The target is large ribosomal subunit protein mL49 from Tuber, or possibly one domain of it: MLPTTNCYIVQRKIEPLPYFVHRTENNNFPVYQEYKAGGNKLQTRIRRVEGNLQFLRDQIESALRMEKGQVKISSLAGHVIVKGRRRDEIVRFLSDLGF

The starting antibody Fv, with heavy (H:) and light (L:) chains each numbered sequentially: VH: QVQLQQSGAELVKPGASVKLSCKASGYTSPSNTIYWVKQRPGQGLEWIGEIDMDKGKTNFNEKFKSKATLTVDKSSSTAYMQLSSLTSEDSAVYYCTRKKILSYWGQGTLVTVSA VL: DIQMTQSPASLSVSVGETVTITCRASENILNLVAWYQQKQGKSPQLLVYAASNLGDGVPSRFSGSGSGTQYSLKINSLQSEDFGSYYCQHYSVFQITFGGGTKLEIK

All structures and binding effects here are model predictions, and experiments might show something different.

The first trial puts histidine in place of framework L:Tyr49 and aspartate in place of L:Ser52 in CDR-L2. It ranks far worse than the starting design. The tyrosine lay against the target's Leu97 and Gly98, and the serine grazed its Pro16. The mutant cannot be placed reliably on the target, so contacts cannot tell us which mutation is responsible. The start remains the template.

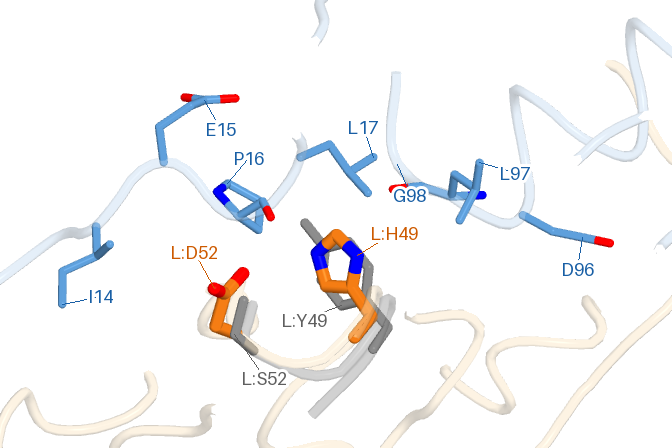
Histidine at L:49 and aspartate at L:52 near target Pro16, Leu97 and Gly98, with old side chains gray, new ones orange and target residues blue. In every panel, a dashed line is a polar contact in that particular model; some don't hold up in repeat predictions, and the text doesn't count them.

Trial 2 tries tyrosine in place of L:Leu30 and phenylalanine in place of L:Asn31, both in CDR-L1. Predicted affinity increases. The tyrosine keeps the leucine's contacts with Phe55, Asp58 and Gln59 on a target helix and extends to Ser62. The phenylalanine adds the loop residues Pro16 and Leu17 to the asparagine's contact with Phe55. Covering more of this partly hydrophobic surface probably helps, and both mutations enter the template.

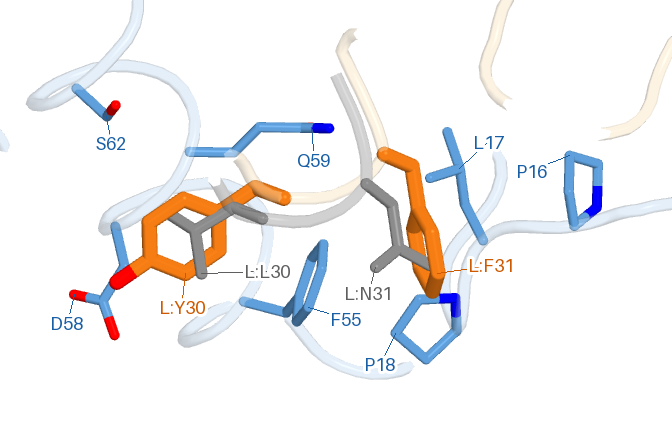
Tyrosine at L:30 and phenylalanine at L:31 with target Pro16, Leu17, Phe55 and Gln59.

With tyrosine in place of H:Thr33 in CDR-H1 and leucine in place of L:Phe31, trial 3 ranks better. The threonine hardly reached the target's Arg92, whereas the tyrosine rests against it, as aromatic rings often do with arginine. The leucine gives up Pro16 but holds Leu17 and Phe55, and neighboring L:Leu32 regains a contact with Phe93. The pair is carried forward, though their shares of the gain cannot be separated.

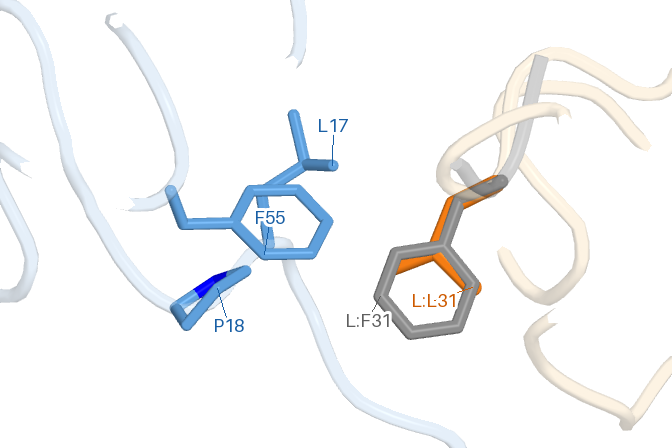
Leucine at L:31 beside target Leu17 and Phe55, with the old binder overlaid on the new pose.

Trial 4 has arginine in place of H:Lys100 in CDR-H3 and phenylalanine in place of L:Tyr30. The ranking is about the same, and neither is kept. The lysine only brushed Arg92 and Asp96, and the arginine brings its positive charge close to Arg92. The phenylalanine reproduces the tyrosine's contacts, suggesting that the hydroxyl is dispensable.

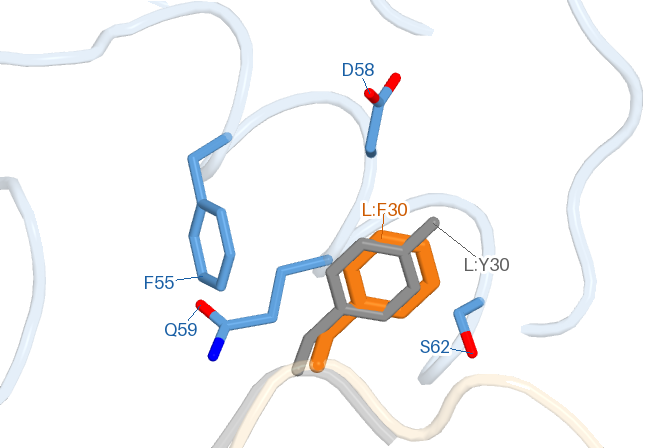
Phenylalanine at L:30 with target Phe55, Asp58, Gln59 and Ser62.

In trial 5, CDR-H1 takes glutamate in place of H:Ser29 and threonine in place of H:Pro30, while CDR-L3 takes phenylalanine in place of L:Ser92. Predicted affinity hardly moves. The heavy-chain positions stay peripheral. The phenylalanine adds Ser62 and Phe93 to the serine's contact with Ala63, and in a shifted pose H:Lys100 pairs with Asp96. Other packing on Arg92, Asp96 and Gln59 is lost, perhaps cancelling these gains. The template stays.

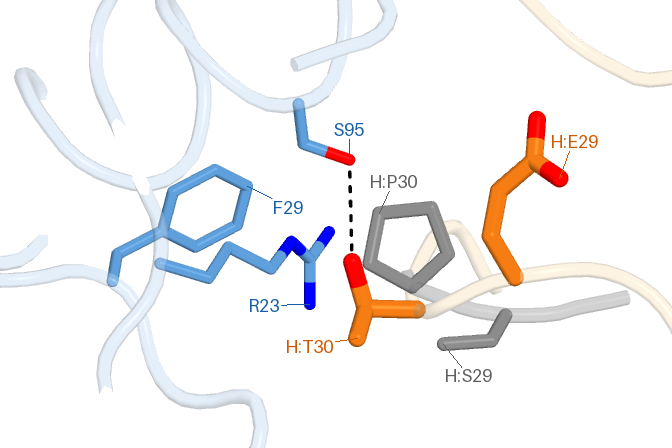
Glutamate at H:29 and threonine at H:30 with target Arg23, Phe29 and Ser95, the old binder overlaid on the new pose.

Aspartate in place of H:Tyr33 and tyrosine in place of L:Val93, in CDR-L3, make trial 6, which ranks worse and is dropped. The aspartate forms a salt bridge with Arg92, but H:Glu50 loses its own, so one acid seems merely to replace another. The tyrosine keeps the valine's backbone hydrogen bond to Ala63 while losing its packing there.

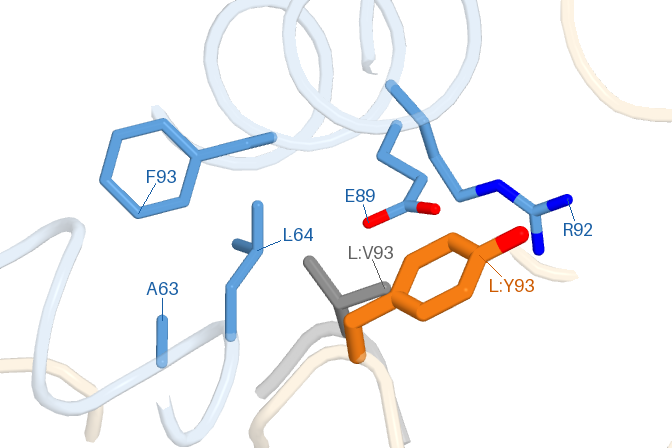
Tyrosine at L:93 among target Ala63, Leu64 and Glu89.

Trial 7 combines arginine in place of H:Ile101 in CDR-H3, phenylalanine in place of L:Tyr30 and threonine in place of L:Val93. Predicted affinity increases. The binder shifts, and where the isoleucine lay against Asp96, the arginine forms a salt bridge with Glu15. That acid on the target's Asp96 now pairs with H:Lys100, so CDR-H3 answers both negative charges.

The threonine leaves Leu64 and Glu89 and gives up the backbone bond to Ala63, resting instead on Ala63 and Arg65. The phenylalanine keeps its helix packing but loses the backbone bond to Gln59, while L:Leu32 and L:Ala50 reach Leu17 and Pro16. Better charge pairing plausibly outweighs the lost bonds, and all three mutations join the template.

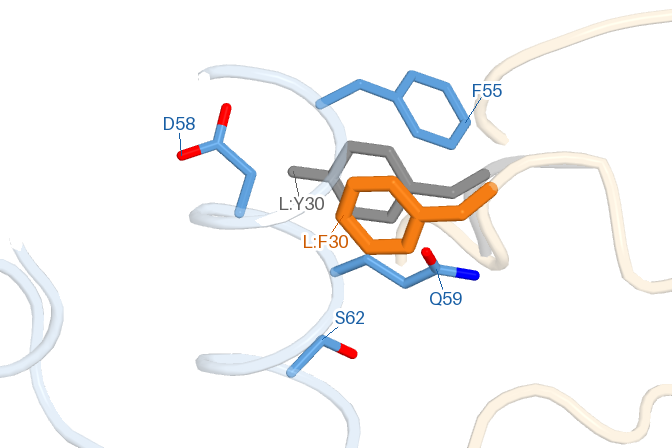
Phenylalanine at L:30 along target Phe55, Asp58, Gln59 and Ser62, with the old binder overlaid on the new pose.

Threonine in place of H:Pro30 and histidine in place of L:Tyr49 leave the ranking essentially level in trial 8, and are not adopted. Threonine skims Arg12 and Ser95 just as proline did. Histidine trades packing on Pro16 for a hydrogen bond to Glu15, so it appears tolerable in this pose.

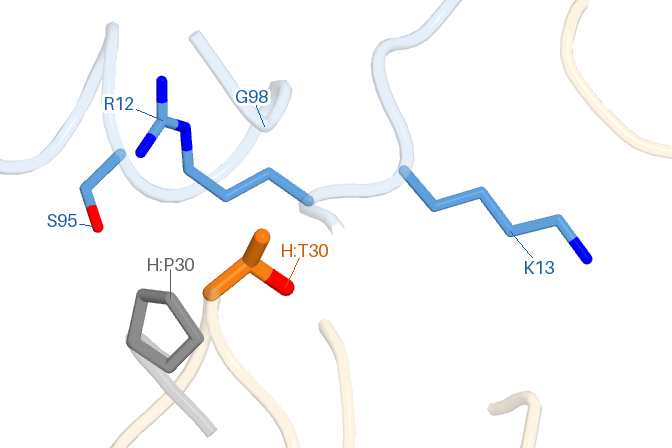
Threonine at H:30 near target Arg12 and Ser95.

Trial 9 introduces tyrosine in place of both L:Glu27 in CDR-L1 and L:Phe94 in CDR-L3. Predicted affinity decreases, and the template stands. Position 27 exchanges a salt bridge with Arg65 for packing on Ser62, although L:Asp1 takes over the bridge. Position 94 loses its hold on Arg92 and Phe93, perhaps because the added hydroxyl fits poorly there.

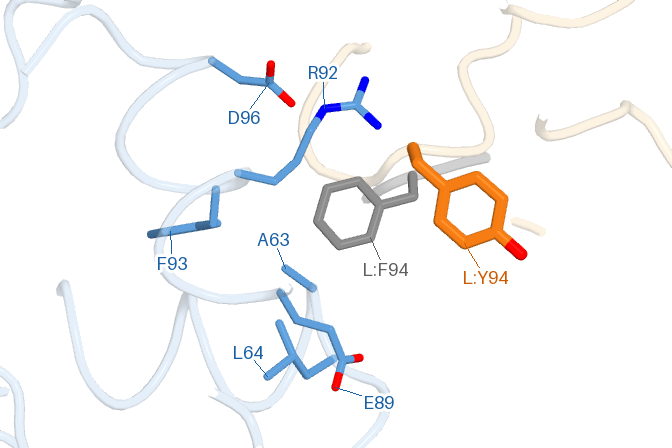
Tyrosine at L:94 with target Arg92 and Phe93.

Next, trial 10 uses serine in place of H:Pro30 and glutamine in place of L:Leu31. It ranks worse and is set aside. Position H:30 is marginal before and after. The likelier cost is at L:31, where leucine nestled against Leu17 and Phe55 and the polar glutamine only grazes Pro16 and Phe55.

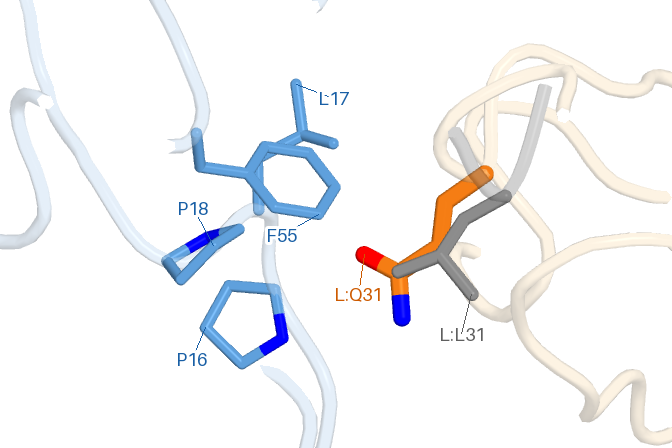
Glutamine at L:31 near target Pro16, Leu17 and Phe55.

Trial 11 alters CDR-H1, with histidine in place of H:Tyr33 and glutamate in place of H:Tyr35. Predicted affinity is about unchanged, so the template stays. The histidine ring still lies against Arg92. The glutamate, despite its complementary charge, scarcely reaches that arginine, and losing the tyrosine's hydrogen bond to it seems to cost little.

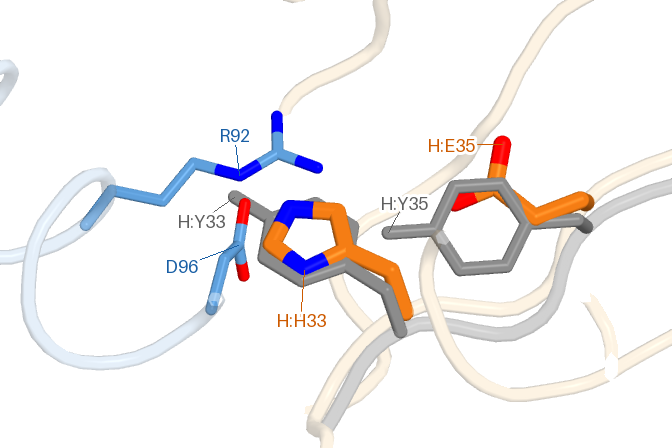
Histidine at H:33 and glutamate at H:35 with target Arg92 and Asp96.

For trial 12, the mutations are isoleucine in place of H:Arg101, lysine in place of L:Phe30 and phenylalanine in place of L:Tyr91 in CDR-L3. The design ranks far worse and is discarded. The arginine's salt bridge and the tyrosine's hydrogen bond to Glu15 both vanish, and their replacements lie against Asp96 in a different pose. The lysine still follows the helix but misses Ser62. Removing these polar partners of Glu15 is a likely cause.

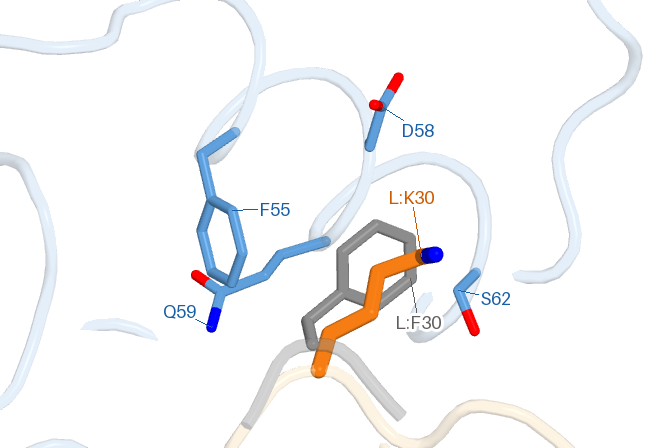
Lysine at L:30 with target Phe55, Asp58, Gln59 and Ser62.

Lysine in place of H:Tyr33 and leucine in place of L:Asn28, in CDR-L1, give trial 13 much the same rank as the template, which is retained. The lysine gains a salt bridge with Asp96 but sits near the like charge of Arg92, and H:Tyr35 loses its hydrogen bond. These effects may offset each other. Position L:28 only skims Ser62 either way.

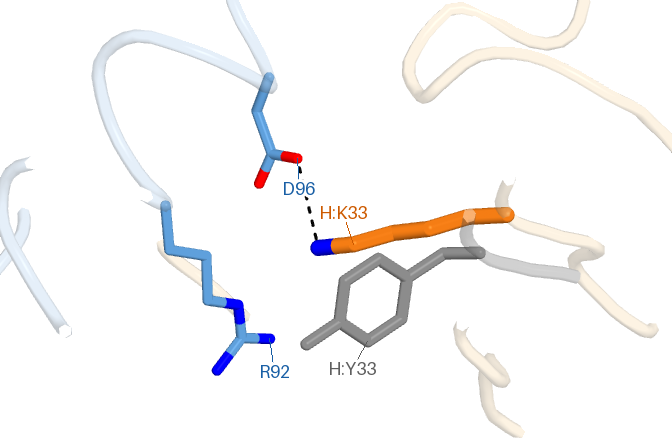
Lysine at H:33 with target Arg92 and Asp96.

Trial 14 places tryptophan in place of both L:Phe30 and L:Tyr91, with histidine in place of L:Phe94. Predicted affinity decreases. At L:30, tryptophan covers the same helix residues. At L:91 it leaves Glu15 for Phe93, Asp96 and Leu97, while the histidine moves from Arg92 and Phe93 to Leu64 and Arg65. The shifted binder loses the CDR-H3 salt bridges, and new ones elsewhere apparently do not compensate. Nothing is kept.

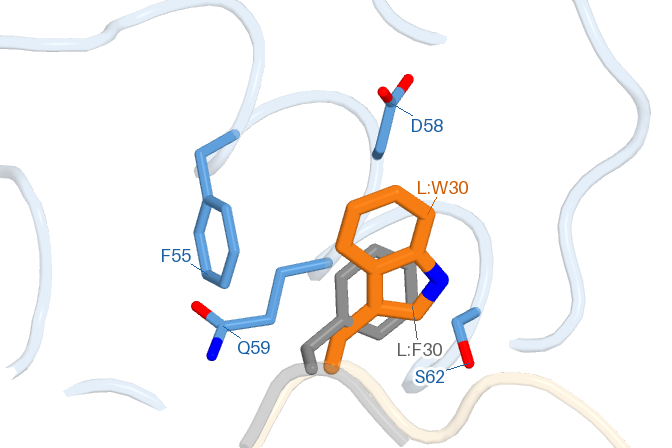
Tryptophan at L:30 with target Phe55, Asp58, Gln59 and Ser62.

With leucine in place of H:Tyr35 and valine in place of L:Thr93, trial 15 ranks worse and is not kept. The leucine cannot replace the hydrogen bond to Arg92. The valine returns to Leu64 and Glu89 and restores the backbone bond to Ala63, but the pose moves and CDR-H3 loses its bridges to Glu15 and Asp96. Since H:Tyr35 was replaceable in trial 11, suspicion falls more on the valine.

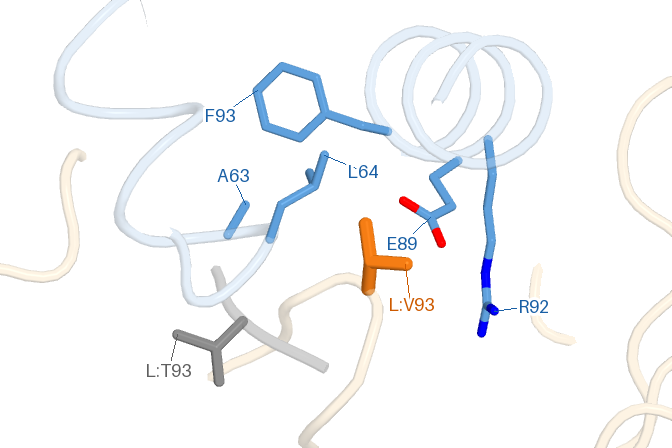
Valine at L:93 among target Ala63, Leu64, Glu89 and Arg92, with the old binder overlaid on the new pose.

Trial 16 brings glycine in place of L:Leu31 and tyrosine in place of both L:Ser92 and L:Thr93. Predicted affinity decreases sharply, leaving the template as it was. Glycine has no side chain to cover Leu17 and Phe55. The tyrosine at L:92 gains hydrogen bonds to Ser62 and the Ala63 backbone, while that at L:93 loses Arg65. As the pose shifts, other light-chain contacts with Pro16 and Leu17 go too, and this lost hydrophobic cover probably outweighs the new bonds.

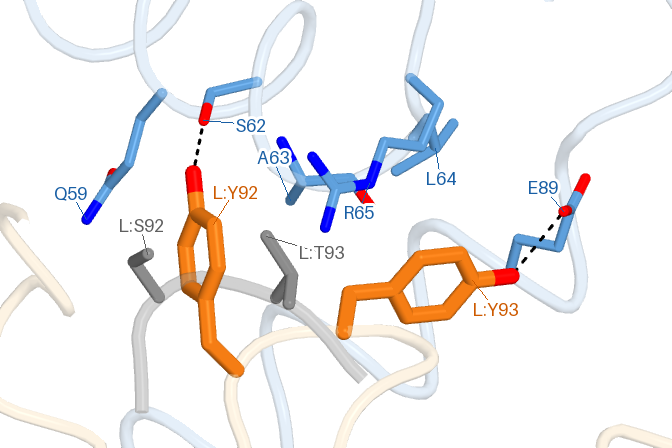
Tyrosines at L:92 and L:93 near target Ser62, Ala63 and Arg65.

In trial 17, isoleucine goes in place of both H:Tyr33 and L:Thr93. The result ranks worse and is dropped. Position H:33 still touches Arg92. At L:93, isoleucine behaves much like valine, settling on Leu64 and Glu89 and bonding to the Ala63 backbone. Again the binder shifts and the CDR-H3 salt bridges break.

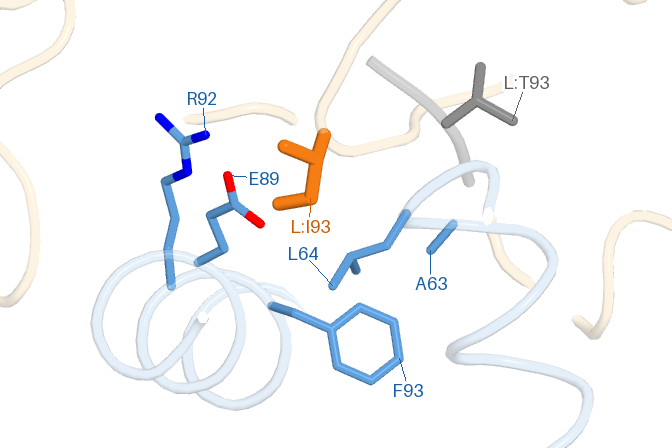
Isoleucine at L:93 among target Ala63, Leu64, Glu89 and Arg92, with the old binder overlaid on the new pose.

Trial 18 restores the starting threonine in place of H:Tyr33 and valine in place of L:Thr93. Predicted affinity decreases. The threonine makes only glancing contact with Arg92, the valine settles back on Leu64 and Glu89, and the shifted pose costs H:Lys100 its bridge to Asp96. Hydrophobic, branched residues at L:93 seem to draw the binder into a less favorable pose, although no trial changes that position alone.

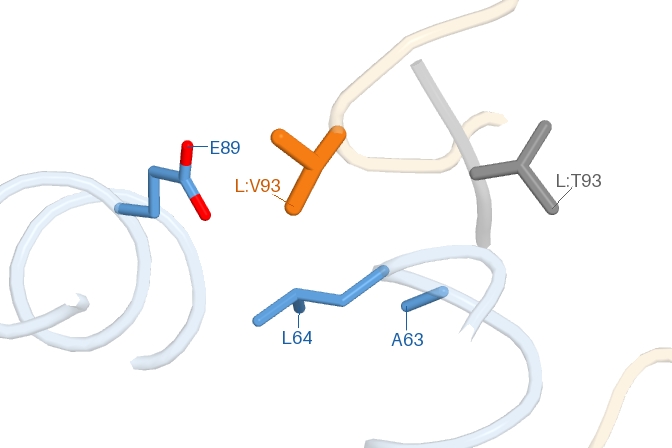
Valine at L:93 with target Ala63, Leu64 and Glu89, the old binder overlaid on the new pose.

The best design is therefore the template from trial 7, which ranks far better than the start and has a confidently predicted interface. It carries the new residues H:Tyr33, H:Arg101, L:Phe30, L:Leu31 and L:Thr93: VH: QVQLQQSGAELVKPGASVKLSCKASGYTSPSNYIYWVKQRPGQGLEWIGEIDMDKGKTNFNEKFKSKATLTVDKSSSTAYMQLSSLTSEDSAVYYCTRKKRLSYWGQGTLVTVSA VL: DIQMTQSPASLSVSVGETVTITCRASENIFLLVAWYQQKQGKSPQLLVYAASNLGDGVPSRFSGSGSGTQYSLKINSLQSEDFGSYYCQHYSTFQITFGGGTKLEIK

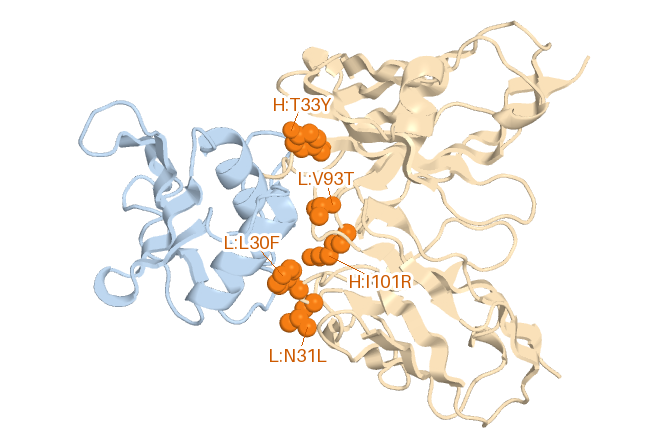
The final complex, with the target pale blue, the binder pale orange and side chains that differ from the start as orange spheres.

The predictions favor a binder that pairs the target's charges while covering its hydrophobic patches. Glu15 wants H:Arg101 and the hydroxyl of L:Tyr91, and Asp96 pairs with H:Lys100. Arg92 is held by H:Glu50, L:Phe94 and a ring at H:33, where tyrosine and histidine both serve and lysine is also tolerated. The helix from Phe55 to Ser62 suits phenylalanine or tyrosine at L:30, while Leu17 and Phe55 call for a hydrophobic residue such as leucine at L:31. At L:93, small, polar threonine is preferred. Positions H:29, H:30 and L:28 appear to matter little.

The models disfavor designs that put glutamine or glycine at L:31, strip Glu15 of its partners, replace L:Phe94 with a more polar ring, or put valine, isoleucine or tyrosine at L:93, though each was tested alongside other mutations. Above all, extra local contacts are not predicted to pay when they move the binder off its CDR-H3 salt bridges.